# Reviewing a minibinder against ribosomal protein L7ae

The target is the 50S ribosomal protein L7ae from Bacillota, a member of a family of RNA-binding proteins. The site is formed by helical stretches near either end of the chain and the loops beside them.

Target sequence: MNHIYGTLGIAKAARKLVSGDLLIDAIAQKRVNLVIVCEDASDRTKKNIQNKCAHYLIPCHVYGTVAQMSAALSAHRVAVGIADQGFSKSILNSLKEVKV

The starting binder is a helical protein of 92 residues: MSMEELVERIFKNAEKGKFKELEKDLKEFQKKYGKELLKALLMSLLFDPYEDILKKNKKNKEIIKEIKKVLNSGKIDYKIFLKILRKVEKNQ

Predicted starting complex, target first:
């Protein structure tokens, strides 16, 4: 499990994640600092989440697979919001170090 | 003890200022999960809700400046965090 998914696991343990049906409302309420959407989520799902994040000025990154995210969260999830500035900054720093 | 139980206790002890218990739990976290995941946890512990607790004691003004520098640089490890904790404990 890489550092990004390890950090998501800690954030889940800290109850600092929002996912599933609550995610869109959390974005609209600006209750999340960062959103990660899986690369293999449907195009409709990615577009919907990315558009909401852009509207409410929440950083949004497309990263990894549904299989990887679901393993890290122990639940089937195509996207997750991080409701914590420190965990979000740690994940953003790790995303900057990812090479194409 | 599960990661969830340990992390919950860490955040509770930080909120209540139980720094001796917090140090013990952070050492346990590092032993079980390693230094890099501990860095992520430390970044969360140093962000704004913790600052609000520290502001209640004016002796912490310089410590808060140090914390902001660490958060901006991202250069946090266990040694730096323990040093900050001990400064806070001294002001209690």
């Amino acid at each position: 499990m890489n550092h990004i998914y390890g950090t998501l696991g800690i954030a889940k343990a800290a109850r600092k994640l929002v996912s599933g049906d609550l995610l869109i409302d959390a974005i609209a309420q600006k209750r999340v600092n960062l959103v990660i959407v899986c690369e293999d989520a449907s195009d409709r799902t990615k577009k919907n989440i990315q558009n909401k994040c852009a509207h409410y000025l929440i950083p949004c990154h497309v990263y990894g697979t549904v299989a990887q995210m679901s393993a890290a969260l122990s639940a089937h999830r195509v996207a997750v919001g991080i409701a914590d500035q420190g965990f979000s900054k740690s994940i953003l720093n790790s995303l900057k170090e990812v090479k194409v | 003890m599960s990661m969830e139980e340990l992390v919950e206790r860490i955040f509770k002890n930080a909120e209540k200022g139980k720094f001796k218990e917090l140090e013990k739990d952070l050492k346990e976290f590092q032993k079980k999960y390693g230094k890099e995941l501990l860095k992520a946890l430390l970044m969360s512990l140093l962000f704004d809700p913790y600052e609000d607790i520290l502001k209640k004691n004016k002796k912490n003004k310089e410590i808060i400046k140090e914390i902001k520098k660490v958060l901006n640089s991202g250069k946090i490890d266990y040694k730096i965090f323990l040093k900050i904790l001990r400064k806070v404990e001294k002001n209690q």

Nothing here is measured in a lab; every structure and outcome is a computational prediction. Each trial edits the best design so far, called the template, and is judged against it.

On the target, the site runs from His3 to Ala14 along the first helix, continues into loop residues Arg15 and Lys16, and takes in loop residue Asp84 and the helix from Gln85 to Ser90. The binder faces it mainly with helices 1 and 3. Edits always name binder residues.

## 1. Ser44Leu

The binder receives Ser44Leu, and the predicted outcome for binding is a large decline. In the template, Ser44 on helix 3 hydrogen bonds to the target's Asp84 and rests against its Phe87. With leucine, no reliable bound arrangement emerges. Leucine has no hydroxyl to offer the carboxylate and needs more room, so both lost polarity and crowding are plausible causes. Ser44 stays.

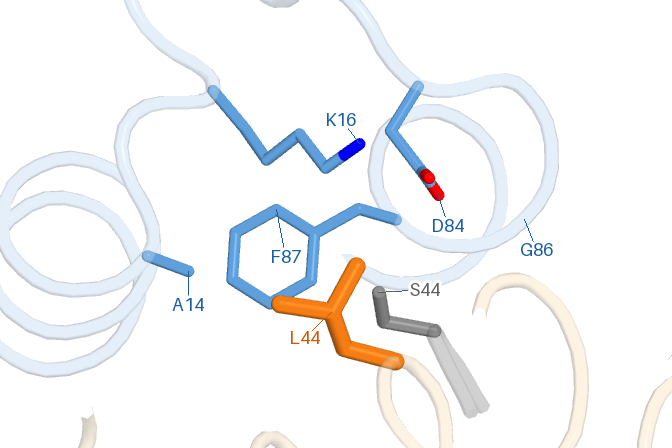
Ser44Leu near the target's Asp84, Gly86 and Phe87, with the old side chain gray, the new one orange and target residues blue. In every panel, a dashed line is a polar contact in that particular model; the text goes by what most predictions agree on, which may be fewer bonds.

## 2. Asn72Met

Variant Asn72Met shows essentially no change in predicted affinity. Asn72, on helix 4, only grazes the target's Lys89, and methionine finds no lasting partner. The binder's Phe11 also loses contact with the target's Phe87, without evident cost. Position 72 seems too peripheral for a hydrophobic side chain to help, and the template is unchanged.

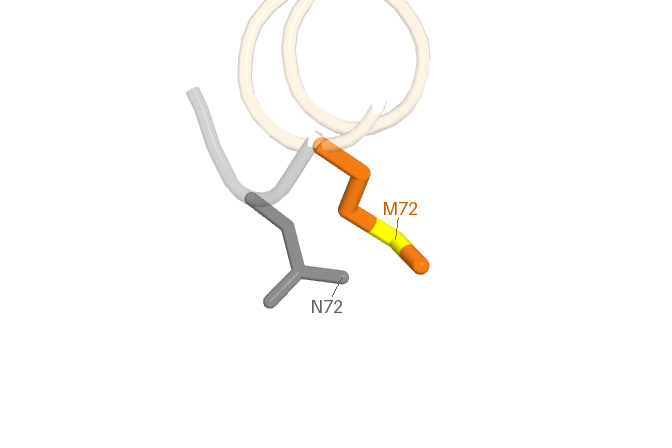
Asn72Met, with the old binder overlaid on the new pose and no target residue near enough to draw.

## 3. Phe11Leu

Relative to the template, Phe11Leu is predicted to make a poorer binder. Phe11, on helix 1, lies against the target's Ala14 and Phe87, whereas leucine reaches only Ala14. The larger aromatic ring probably fills this space better, although trial 2 suggests that the Phe87 contact alone is not the whole explanation. Phe11 is retained.

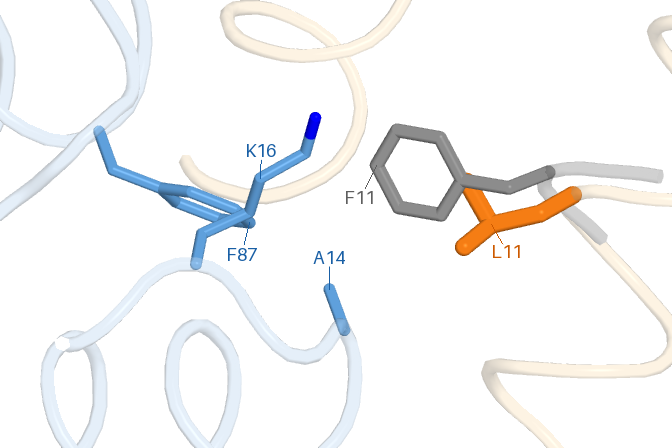
Phe11Leu beside the target's Ala14, Lys16 and Phe87.

## 4. Leu41Trp

With Leu41Trp in the binder, computed binding declines sharply. Leu41, on helix 3, sits just at the reach of the target's Ile10 and Phe87. The tryptophan variant has no dependable docked position. A light contact need not mean spare room: the indole may push the surfaces apart or disturb the binder's own packing. The edit is dropped.

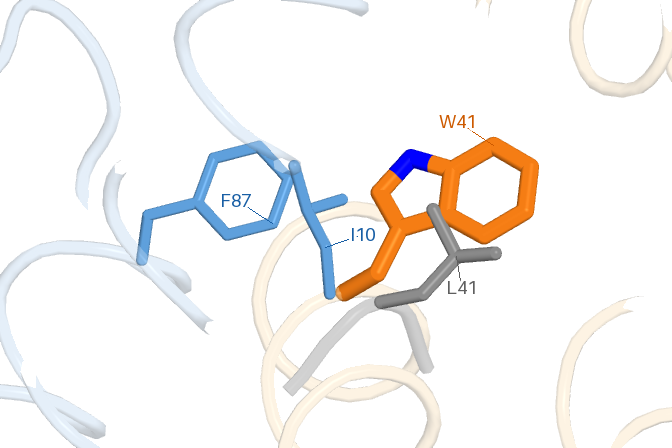
Leu41Trp overlaid on the template's pose, with the target's Ile10 and Phe87.

## 5. Leu37Ile

Variant Leu37Ile shows a loss in predicted affinity. Both side chains, on helix 3, lie against the target's Gly6 and Ile10, so the contacts do not explain the result. Isoleucine branches closer to the backbone, which may suit the helix or the shallow surface over glycine less well. Leu37 stays.

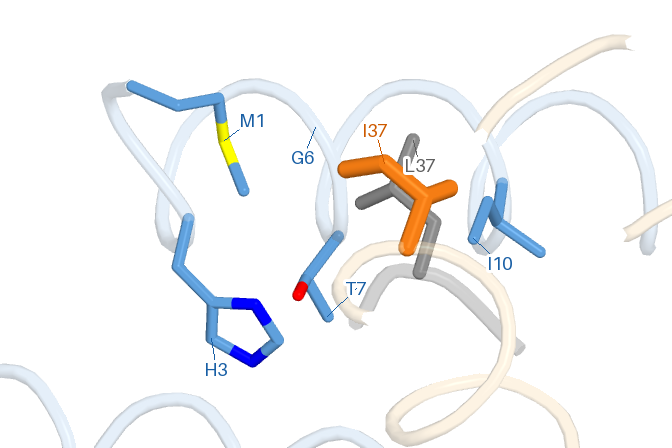
Leu37Ile by the target's His3, Gly6, Thr7 and Ile10.

## 6. Ala40Ile

Compared with the template, Ala40Ile is expected to make a far poorer binder. Ala40, on helix 3, rests on the target's Thr7. Isoleucine extends to the target's His3, Ile10 and Phe87 as well, but the binder's Glu36 loses its backbone hydrogen bond to His3, and its Met43 leaves the target's Gly86 and Lys89. The binder's Asp48 also comes near the like-charged target Asp84.

The larger side chain seems to act as a wedge, gaining local contact while displacing the rest of the helix. Alanine is kept.

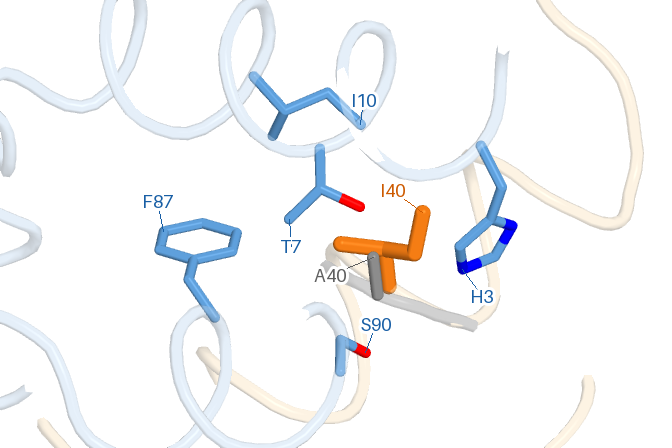
Ala40Ile among the target's His3, Thr7, Ile10, Phe87 and Ser90.

## 7. Phe29Trp

The next edit is Phe29Trp, and its modelled effect on binding is a decline. Position 29, on helix 2, meets the target's Ile10 with either ring, so the contacts offer no explanation. Tryptophan gains no new partner and may be harder to accommodate. The template keeps Phe29.

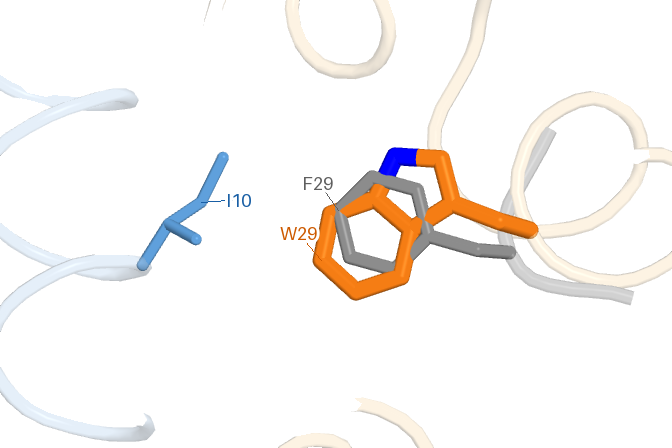
Phe29Trp next to the target's Ile10.

## 8. Phe29Asn and Leu37Val

The variant combining Phe29Asn and Leu37Val shows a large loss in predicted affinity. In the template, both residues cover the target's Ile10, and Leu37 also meets its Gly6. The variant yields no trustworthy complex. A polar amide and a shorter branched side chain plausibly strip away that hydrophobic cover, but their separate effects are unknown. Neither is carried forward.

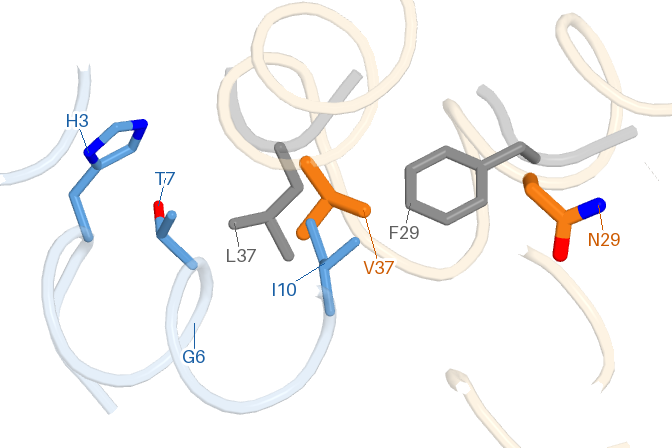
Leu37Val and Phe29Asn overlaid on the template's pose, with the target's His3, Gly6, Thr7 and Ile10.

## 9. Ile10Leu

Relative to the template, Ile10Leu gives a binder predicted to be about equivalent. This is the binder's own Ile10, on helix 1, and neither it nor leucine makes sustained contact with the target. A conservative swap away from the interface appears to be tolerated without benefit, so the template stands.

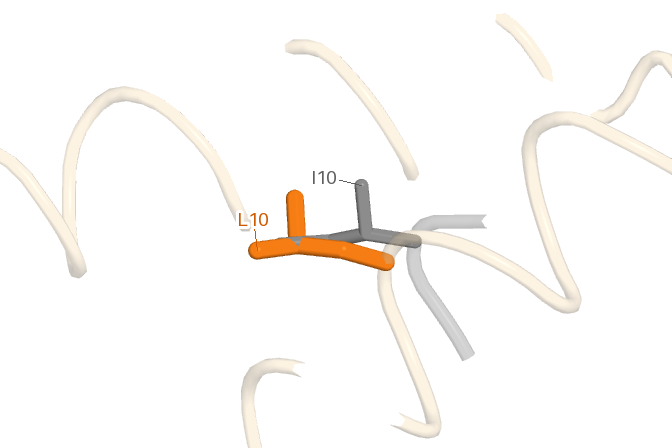
The binder's Ile10Leu, with no target residue close enough to show.

## 10. Leu41Tyr

The binder receives Leu41Tyr, and the predicted result is a steep decline in binding. Where leucine brushes the target's Ile10 and Phe87, tyrosine leaves the binder without a convincing pose. Tryptophan does the same, which suggests that this helix 3 position cannot house a large aromatic ring. Leu41 remains.

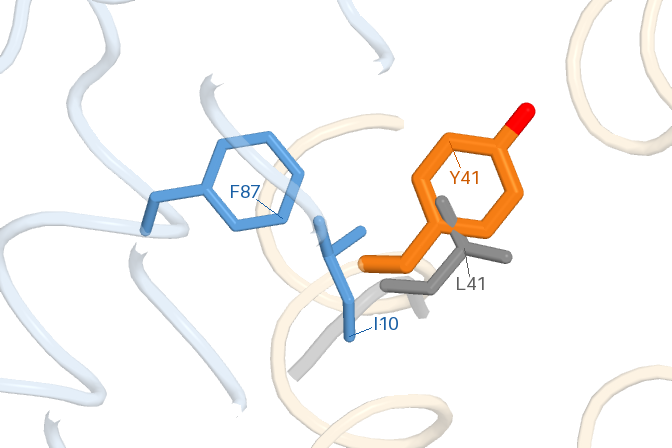
Leu41Tyr overlaid on the template's pose, beside the target's Ile10 and Phe87.

## 11. Glu8Gln and Leu71Gln

The variant with Glu8Gln and Leu71Gln shows a gain in predicted affinity. On helix 1, Glu8 forms a salt bridge with the target's Arg15, while Gln8 hydrogen bonds to the backbone of the target's Ala13. On helix 4, position 71 only skims the target's Lys89 before and after, but the neighbouring Asn72 gains a backbone hydrogen bond to that lysine.

Unlike glutamate, glutamine can donate a hydrogen bond to a backbone carbonyl, which may be worth more than an exposed charge pair. Gln71 may suit a polar edge better than leucine. Neither edit is tested alone, so the credit stays with the pair, and both enter the template.

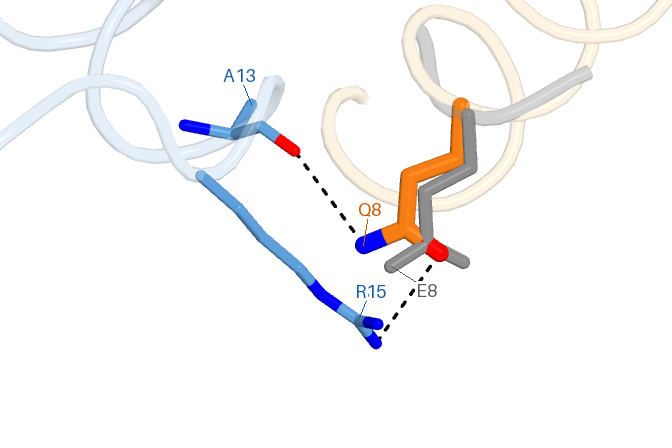
Glu8Gln with the target's Ala13 and Arg15.

## 12. Phe11Ile

Against the updated template, Phe11Ile is predicted to make a poorer binder. Phe11 now touches the target's Lys16 as well as Ala14 and Phe87, and isoleucine keeps only Ala14. Elsewhere, the binder's Leu41 settles onto the target's Ile10, and its Asn72 loses the hydrogen bond to the target's Lys89. As with leucine, a smaller aliphatic side chain seems unable to span the space the ring occupies. Phe11 stays.

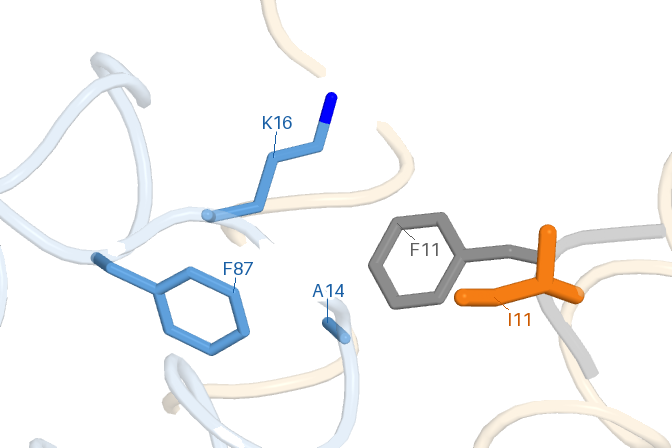
Phe11Ile near the target's Ala14, Lys16 and Phe87.

## 13. Met3Lys

With Met3Lys in the binder, the computed outcome for binding is an improvement. Met3, at the start of helix 1, lies against the target's Ile10 and Ala13. Lysine keeps only Ile10, and the binder's Leu37 loses its own contact with that residue. No salt bridge appears, so the contacts do not account for the gain. Lysine's hydrocarbon stem may supply enough packing while its charged tip faces water. Lys3 joins the template.

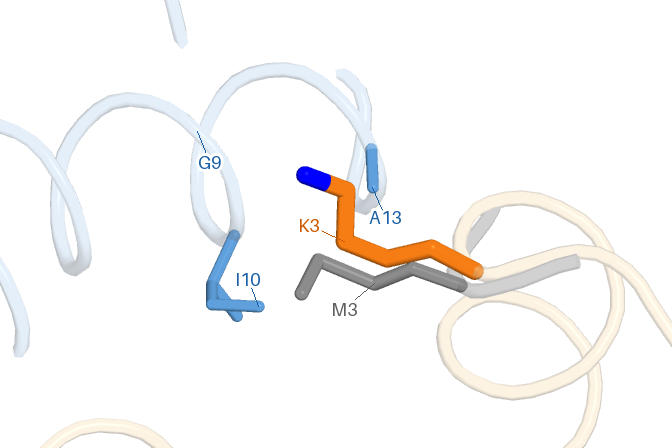
Met3Lys beside the target's Gly9, Ile10 and Ala13.

## 14. Phe11Tyr and Leu41Tyr

The variant pairing Phe11Tyr with Leu41Tyr shows a large loss in predicted affinity. In the template, Phe11 meets the target's Ala14, Lys16 and Phe87, and Leu41 lightly touches its Ile10 and Phe87. With both tyrosines, no well-defined complex is found. Leu41Tyr has this effect alone in trial 10 and could explain it again, leaving the merit of Tyr11 unknown. Both edits are set aside.

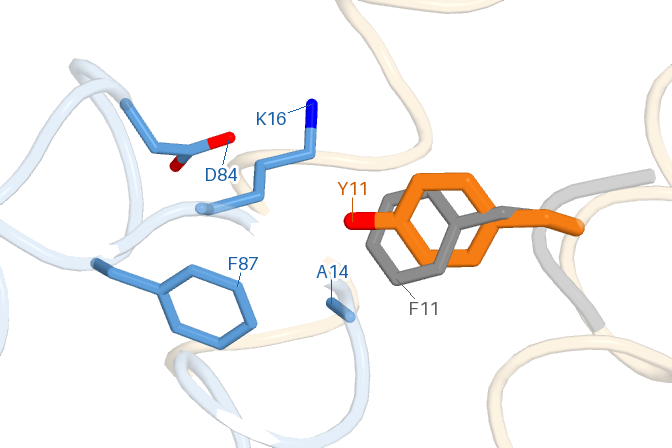
Phe11Tyr overlaid on the template's pose, with the target's Ala14, Lys16, Asp84 and Phe87.

## 15. Pro49Val

Relative to the template, Pro49Val is expected to make a better binder. Neither residue at this helix 3 position holds a contact with the target, yet the interface shifts. The binder's Leu41 comes to rest on the target's Ile10. Meanwhile, the target's Lys16 loses its packing with binder Phe11 and its salt bridge with binder Asp48, and the hydrogen bond from binder Asn72 to target Lys89 disappears.

These changes do not readily explain a gain. Proline lacks the backbone amide hydrogen used in helical hydrogen bonding, so replacing it may steady or reposition helix 3. Val49 is carried forward.

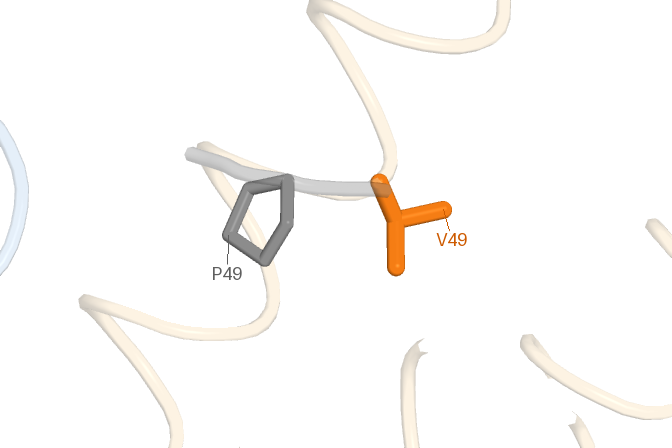
Pro49Val, with the old binder overlaid on the new pose and no target residue within drawing range.

## 16. Lys3Gln and Gln71Ile

The binder receives Lys3Gln and Gln71Ile, and predicted binding is about unchanged. Lys3, which in this template reaches the target's Ile10 and Ala13, gives way to a glutamine that only brushes its Gly9 and Ile10. Ile71 packs against the target's Lys89, which Gln71 merely grazes, and the binder's Val7 and Leu37 gain contact with the target's Ile10. The edits may offset each other, or both may matter little. The template is unchanged.

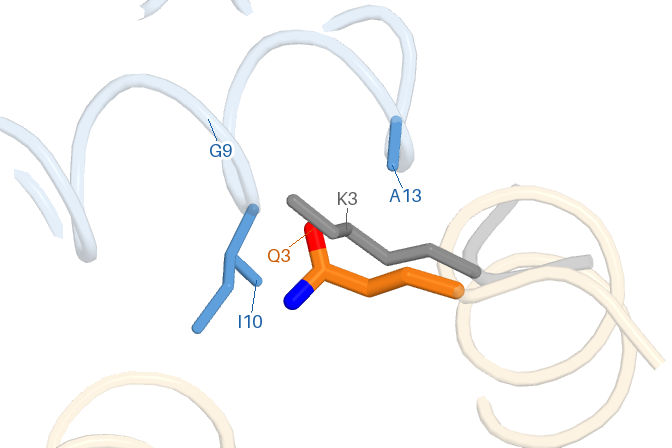
Lys3Gln by the target's Gly9, Ile10 and Ala13.

## The resulting design

The best design is the template from trial 15, carrying Met3Lys, Glu8Gln, Pro49Val and Leu71Gln. It is predicted to bind far better than the starting design, with a confidently modelled interface.

Final sequence: MSKEELVQRIFKNAEKGKFKELEKDLKEFQKKYGKELLKALLMSLLFDVYEDILKKNKKNKEIIKEIKKVQNSGKIDYKIFLKILRKVEKNQ

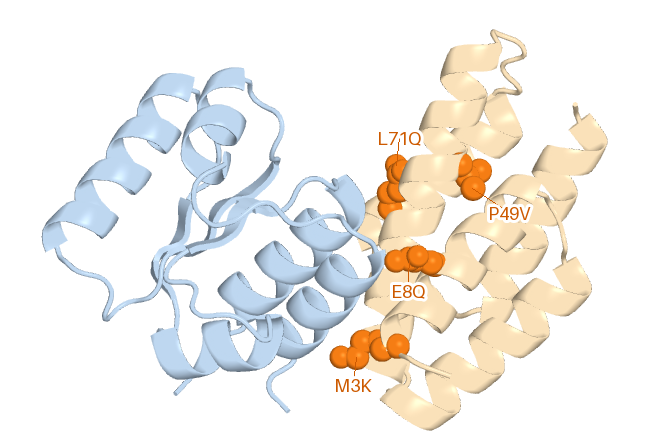
The whole final complex, with the target pale blue, the binder pale orange and side chains that differ from the start as orange spheres.

## What this target wants from a binder

The predictions favor closely fitted hydrophobic side chains over the target's first helix and Phe87. Binder Phe11 spans target Ala14 and Phe87, binder Phe29 and Leu41 cover target Ile10, and binder Leu37 lies over target Gly6. Binder Val7 sits on target Ala13 and Ala14, while binder Met43 and Phe47 cover the stretch from target Gln85 to Lys89, though these positions are never varied.

Where helix 3 approaches closely, small residues are preferred: alanine at 40 against the target's Thr7, and serine at 44 to hydrogen bond with its Asp84.

At the rim, the models favor polar side chains: lysine at 3 and, as a pair, glutamines at 8 and 71. In the final complex, Gln8 hydrogen bonds to the target's Arg15 and Ala13 backbone, while binder Glu4 keeps a salt bridge to Arg15. Behind the interface, valine is preferred to proline at 49. Binder Asp48 ends up near the like-charged target Asp84, an untested place to look for improvement.

The predictions argue against bulky replacements at 40 and 44, large aromatics at 41, leucine or isoleucine at 11, isoleucine at 37, tryptophan at 29, and shrinking 29 and 37 together. Overall, they favor preserving the fit of the centre and adjusting the rim and the supporting helix.